# Designing a minibinder against Gp48

The target was Gp48 from Enquatrovirus, with this sequence: MNRITEEHIDSIIEGVYYFNMAKAVENEAVLIPEDHLKALSTTTVCALVLSNGFTITGKSACVDPNTFNEELGKKYAYEQAVDKVWELEGYLLKQNLHEKTQSQEMLKGFLQDDNCEGGGCKI

The starting design was a 69-residue minibinder: RPHIHFQGRAGDPDVRRRFRRQARRVERAAGDDPDVLALVRRARRAFYSLFGEAGDDADLPLVVDVEPV

Folding the sequences together gives this model.
Amino acid sequence: MNRITEEHIDSIIEGVYYFNMAKAVENEAVLIPEDHLKALSTTTVCALVLSNGFTITGKSACVDPNTFNEELGKKYAYEQAVDKVWELEGYLLKQNLHEKTQSQEMLKGFLQDDNCEGGGCKI
Amino acid sequence: RPHIHFQGRAGDPDVRRRFRRQARRVERAAGDDPDVLALVRRARRAFYSLFGEAGDDADLPLVVDVEPV
């Protein structure tokens, strides 16, 4: 691969899961202050599972609970997580091209005679 | 209208840090504006694609120039 495409990014995302942070905390704790639950209630988390088993999270936070939209929260959390996948794939592409260059330089070194000087080469 | 323009050199060891800093600054200034947040997302994806595509080409310019749709 010499270029990162949306099709490639989509192809490596095998699992997409969502949860509301307030609901997740309610499942694990008791006696949660109402102002903490209100603050958590507008945070959506997206978890991605990649084809190699690597996991990535993204989150969204709505500043105003009165304008909270669950579908927008999922969208923003997903897109933040996908941005992290793009960063990882960018690093991977750079590394893959580096390794390709290393292989090409090894081949060039194999075909060259380091003792060749001024129009004379040794056998 | 909001606009992201970033220039760097692929071989600059700080190019990722410089891009991230600008992107975070714009993102924090956006608040909940969906058009600005989408702009930052497009800029990040363009940058990391260009950064990866550069490979070992240290002199390659990394130019990210995105506008609202």

All structures and binding effects here were predicted rather than measured, and experiments might disagree.

1. The first mutant combined F51W and G52V in the binder's second helix, and it ranked far worse than the starting design. F51 had rested against the target's K94, while G52 had grazed target residues G90, L93, K94 and L97. With both enlarged, the binder could not be placed with confidence, perhaps because there was little room against this target helix.

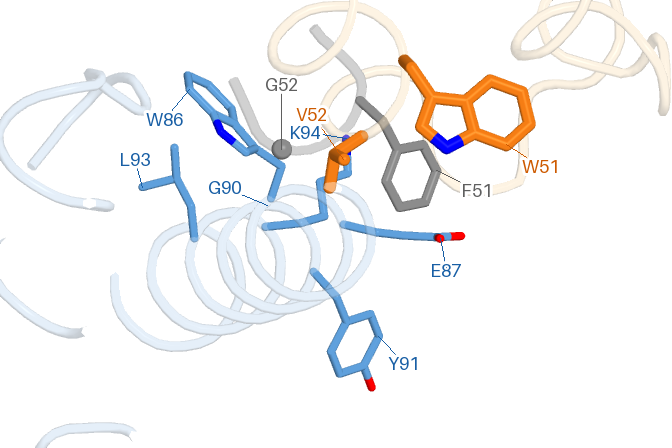
G52V and F51W near target residues G90, L93 and K94, with old side chains in gray, new ones in orange and the target's residues in blue. In every panel, a dashed line is a polar contact in that particular model; some don't hold up in repeat predictions, and the text doesn't count them.

2. D32S with R45G also ranked far worse than the start, which was still the running best. Binder loop residue D32 had touched the target's V63, and R45 had formed salt bridges with the target's E79 and D83 while lying against W86. No reliable complex emerged for the mutant. Glycine removes those side-chain interactions and tends to loosen helices, although the loop substitution may have contributed too.

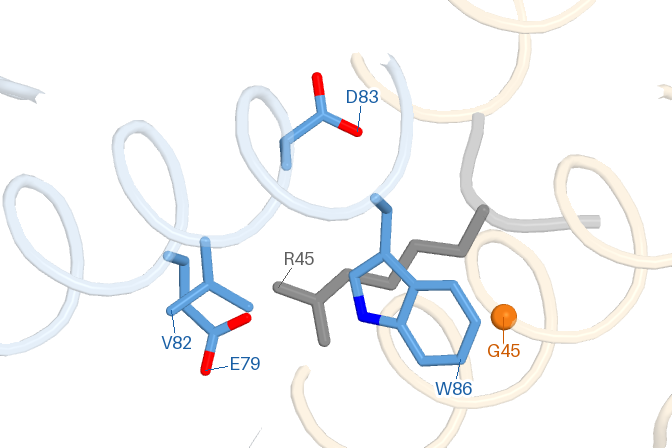
R45G beside target residues E79, V82, D83 and W86.

3. F51L and G52A were expected to hurt considerably. Leucine put a smaller hydrophobic group where phenylalanine had met the target's K94, and alanine added a methyl group where glycine had approached G90 and L93. The binding arrangement became uncertain. Even a methyl might have been too much at binder position 52, but this pair could not separate the two effects.

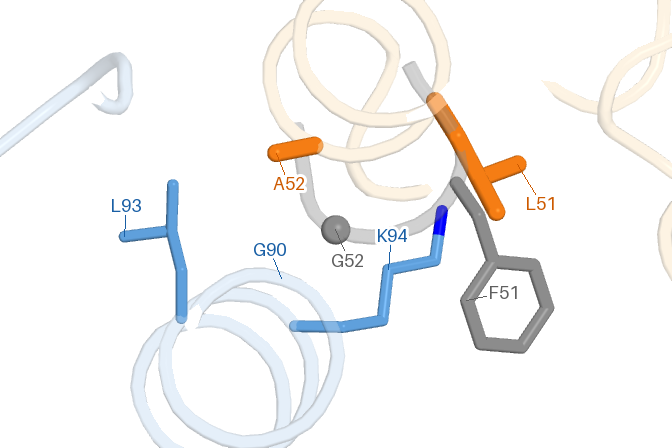
G52A and F51L with target residues G90, L93 and K94.

4. The mutant carrying R44N and E53V ranked much worse than the running best. R44 had only brushed the target's D83, and E53 had leaned on the target's R3. Each substitution removed a charge from beside an opposite one and introduced a residue less suited to a helix. Either effect could explain why the mutant had no dependable placement.

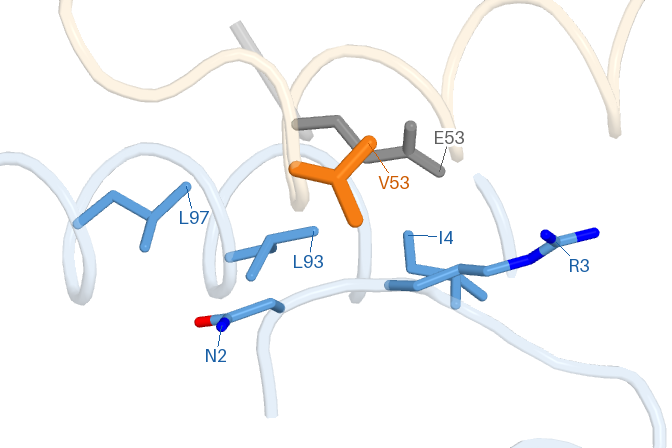
E53V laid onto the earlier design's pose, near target residues R3, I4, L93 and L97.

5. Pairing R41S with G52A gave a mutant that ranked worse. The binder's R41 had lain against the target's E79 and formed a salt bridge, which a short, neutral serine cannot do. Alanine again added bulk near the target's G90 and L93. The modelled complex was too uncertain to show which mattered more.

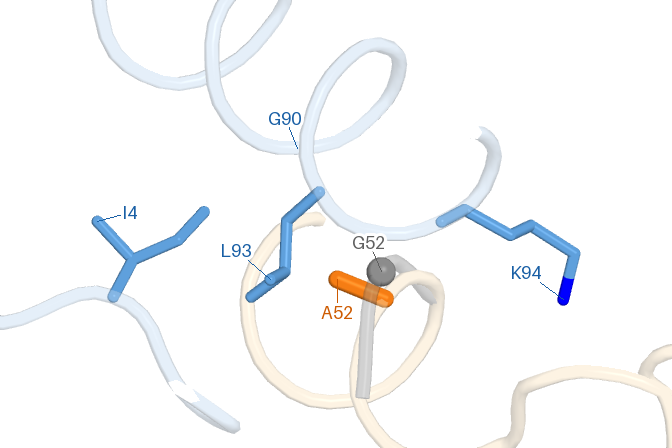
G52A among target residues I4, G90, L93 and K94.

6. S49A and G52A together ranked far worse. The binder's S49 had made only glancing contact with the target's I4 and W86, and the mutant yielded no trustworthy contacts for comparison. Every mutant replacing G52 had now lost ground, which suggested a need for glycine where the helices approached each other, though that position had never been changed alone.

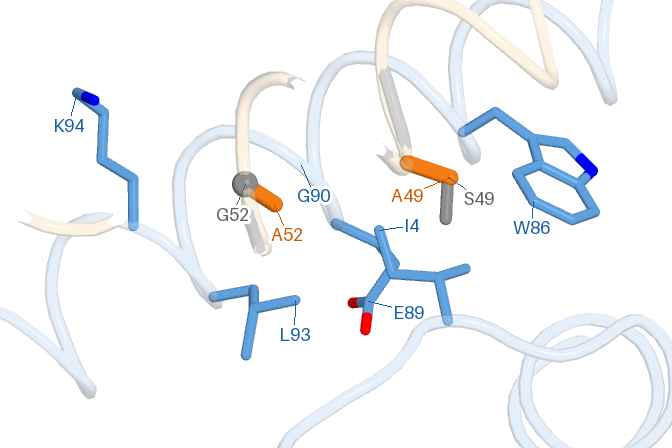
G52A and S49A overlaid on the earlier design's pose, with target residues I4, W86, G90 and L93.

7. R41M with Y48R was expected to hurt a great deal. The binder's Y48 had set its ring against the target's W86 and E87. Arginine might seem a natural partner for that glutamate, yet no convincing bound structure was found. Losing the ring beside the tryptophan could have been costly, as could losing the salt bridge from binder position 41 to the target's E79.

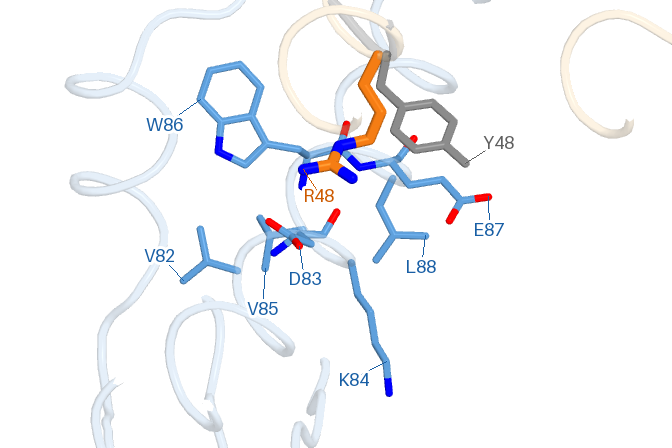
Y48R superimposed on the earlier design's pose, near target residues D83, W86 and E87.

8. R41K and Y48E, at the same positions, ranked far worse as well. Lysine preserved the positive charge that had paired with the target's E79, but glutamate replaced the ring beside the target's W86 and E87 with a negative charge. Repulsion and lost aromatic contact were plausible reasons why the binder's position could no longer be established.

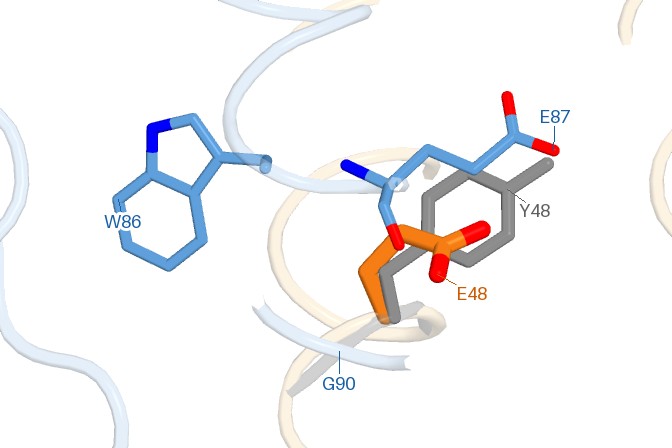
Y48E laid onto the earlier design's pose, with target residues W86, E87 and G90.

9. A10T in a binder loop and R20M in its first helix produced a mutant that ranked much worse. A10 had scarcely reached the target's K94, and R20 had been just as marginal at E87. Even so, the prediction offered no reliable binding arrangement. The contacts did not explain this result.

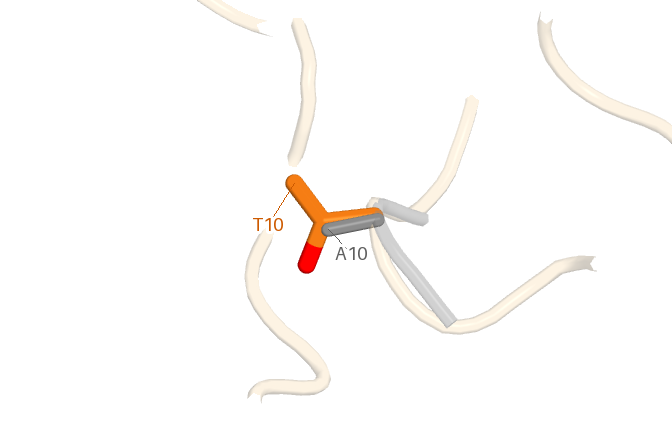
A10T overlaid on the earlier design's pose, with no target residue close enough to be drawn.

10. Y48F with S49A ranked better and became the running best. Each substitution removed a hydroxyl group. F48 stayed against the target's E87 but gave up tyrosine's contact with W86, while A49 settled against W86, which serine had only skimmed. The binder's E53 also gained a hydrogen bond to the backbone of the target's I4. A nonpolar, helix-favoring alanine probably suited the tryptophan, although neither substitution could be credited alone. Both were carried forward, and the acceptance of S49A here cast more suspicion on G52A in mutant 6.

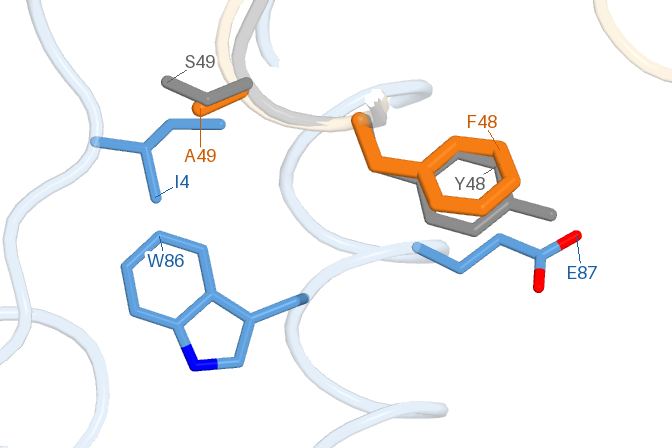
Y48F and S49A beside target residues I4, W86 and E87.

11. R41P and F48N, made on that new running best, were expected to hurt severely. R41 had been in contact with the target's E79, and F48 with E87, but the mutant could not be positioned reliably. Proline may have disrupted the binder's second helix, and asparagine offered a small polar group in place of a broad ring.

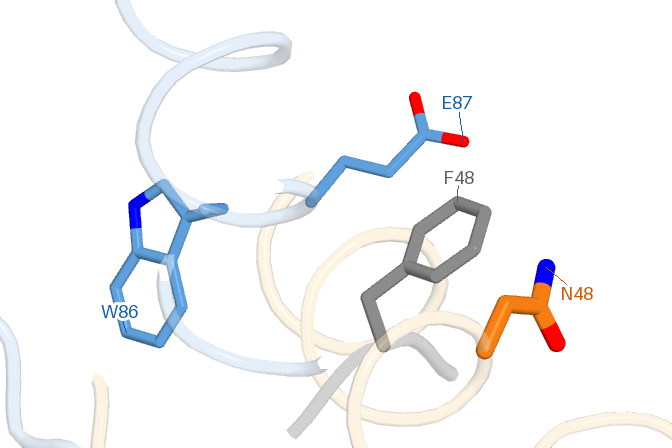
F48N with target residues W86 and E87.

12. The combination of R41M and F48R ranked far worse than the running best. The earlier contacts with the target's E79 and E87 gave way to an ill-defined complex. This echoed mutant 7, which had introduced the same two residues, so having alanine at binder position 49 did not rescue the pair.

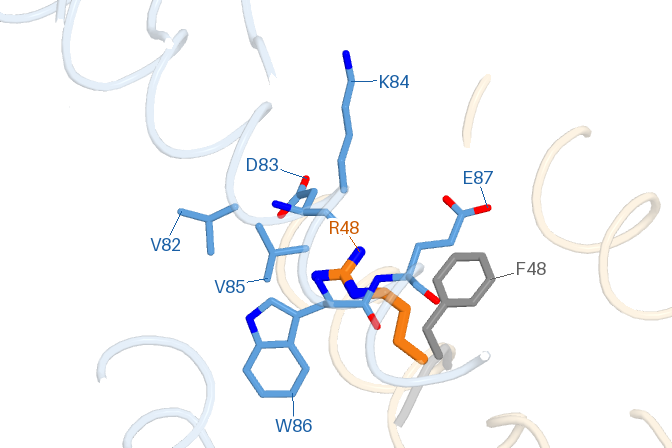
F48R superimposed on the earlier design's pose, near target residues D83, W86 and E87.

13. R41H with F51L ranked far better, and both substitutions joined the running best. Where arginine had touched the target's E79, histidine lay against both E79 and D83 and formed a hydrogen bond to D83. L51 only grazed the target's K94, making less contact than phenylalanine had. Elsewhere, the binder's L37 met the target's Y76, R44 closed onto D83, and F48 reached W86. The compact histidine may have let the helix sit more snugly along this acidic patch, though the smaller leucine could also have helped. F51L had been part of mutant 3 too, again pointing toward G52A as the likelier problem there.

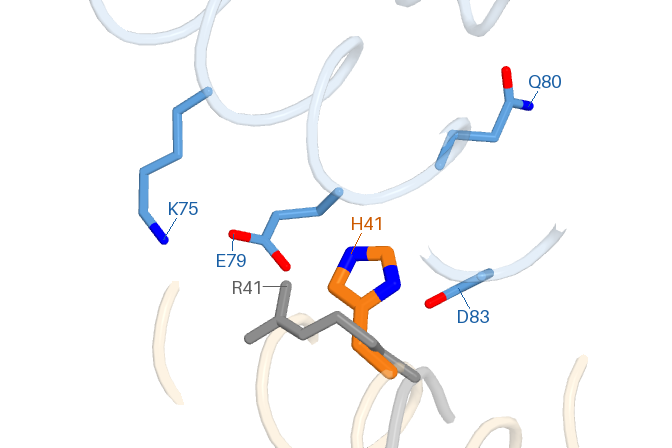
R41H among target residues K75, E79, Q80 and D83.

14. L37T and H41Y were expected to hurt greatly relative to the running best. Threonine shortened the hydrophobic side chain that had met the target's Y76, and tyrosine put a larger ring where histidine had fitted against the target's E79 and D83. No well-defined complex was predicted. An aromatic ring at binder position 41 was apparently not enough, at least without L37.

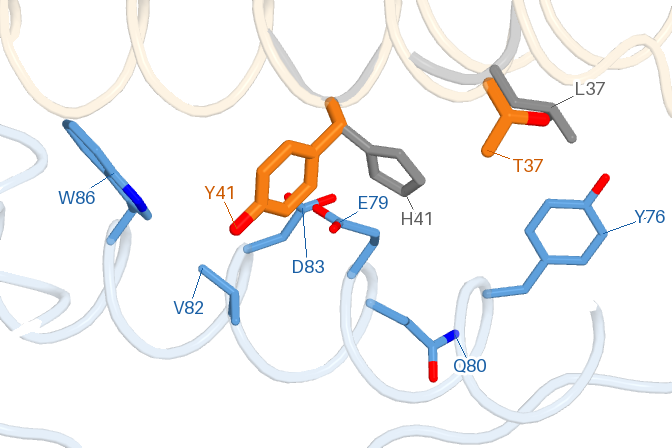
H41Y and L37T laid onto the earlier design's pose, with target residues Y76, E79, Q80 and D83.

15. The mutant with H41K and R44N ranked far worse. This time the new contacts could be examined. K41 formed a salt bridge with the target's E79 but lacked histidine's contact and hydrogen bond with D83. N44 hardly reached D83, with which arginine had formed a salt bridge. The binder's F48 also lost the target's W86, while G52 gained a backbone-to-backbone hydrogen bond with the target's K94. The new interactions seemingly could not make up for those lost at D83 and W86.

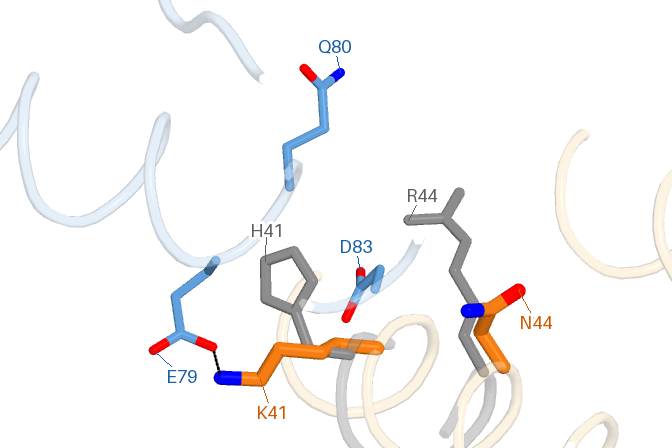
H41K and R44N beside target residues E79, Q80 and D83.

16. R45N together with D56N ranked much worse. The binder's R45 had formed salt bridges with the target's E79 and D83, hydrogen-bonded to the E79 backbone, and stretched across V82 and W86. Binder loop residue D56 had rested on the target's H98 and hydrogen-bonded to it. The mutant's placement was uncertain. Asparagine can still form hydrogen bonds in place of aspartate, but has neither arginine's reach nor its charge, making R45N the likelier, though unproven, cause.

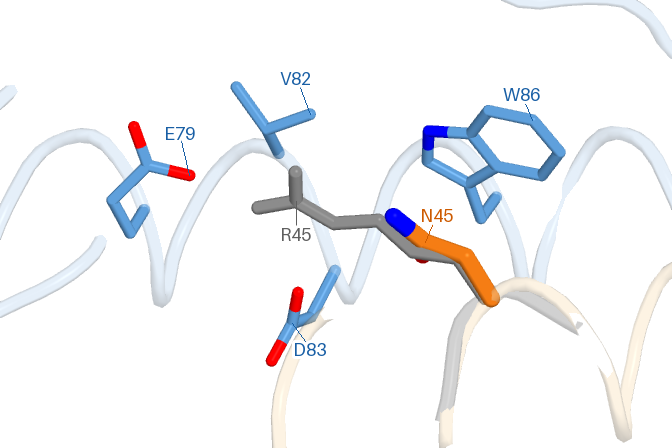
R45N overlaid on the earlier design's pose, near target residues E79, V82, D83 and W86.

The best design overall was mutant 13, carrying R41H, Y48F, S49A and F51L. It ranked far better than the start, and its interface was predicted with confidence.

Its sequence was: RPHIHFQGRAGDPDVRRRFRRQARRVERAAGDDPDVLALVHRARRAFFALLGEAGDDADLPLVVDVEPV

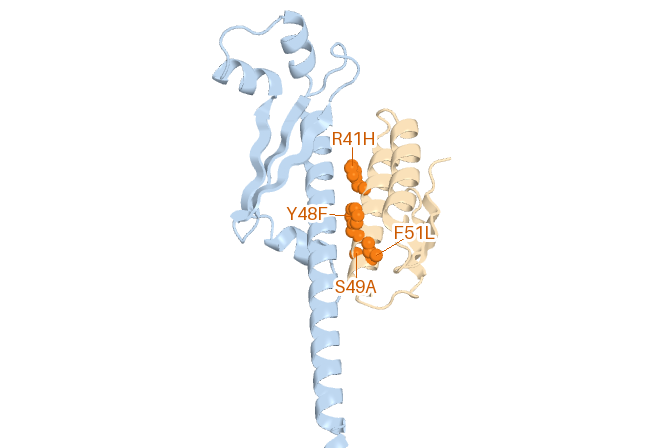
The whole final complex, with the target in pale blue, the binder in pale orange and the side chains that differ from the start as orange spheres.

So what did this target want from a binder? The predictions favored a helix that engaged the target's acidic E79 and D83 while covering the neighboring W86. At the acidic patch, that meant a compact, hydrogen-bonding histidine at binder position 41 and long, positive arginines at 44 and 45, all meeting D83. Around the tryptophan, it meant nonpolar side chains: phenylalanine at binder position 48 against the target's W86 and E87, and a small alanine at 49 against I4 and W86.

On one side of this center, the favored design placed hydrophobic L37 and a backbone hydrogen bond from D32 on the target's Y76. On the other, the binder's E53 lay against the target's R3 and L93 and hydrogen-bonded to the I4 backbone. In the following binder loop, the G55 backbone bonded to the target's K94, and D56 to H98. Leucine sufficed at binder position 51, and glycine appeared safest at 52.

The predictions disfavored mutants that added a side chain at binder position 52, exchanged the ring at 48 for a charged or small polar group, shortened the arginines at 44 or 45, replaced H41, or put proline in the contact helix. Because every mutant carried two substitutions, each of these preferences remained an inference from pairs.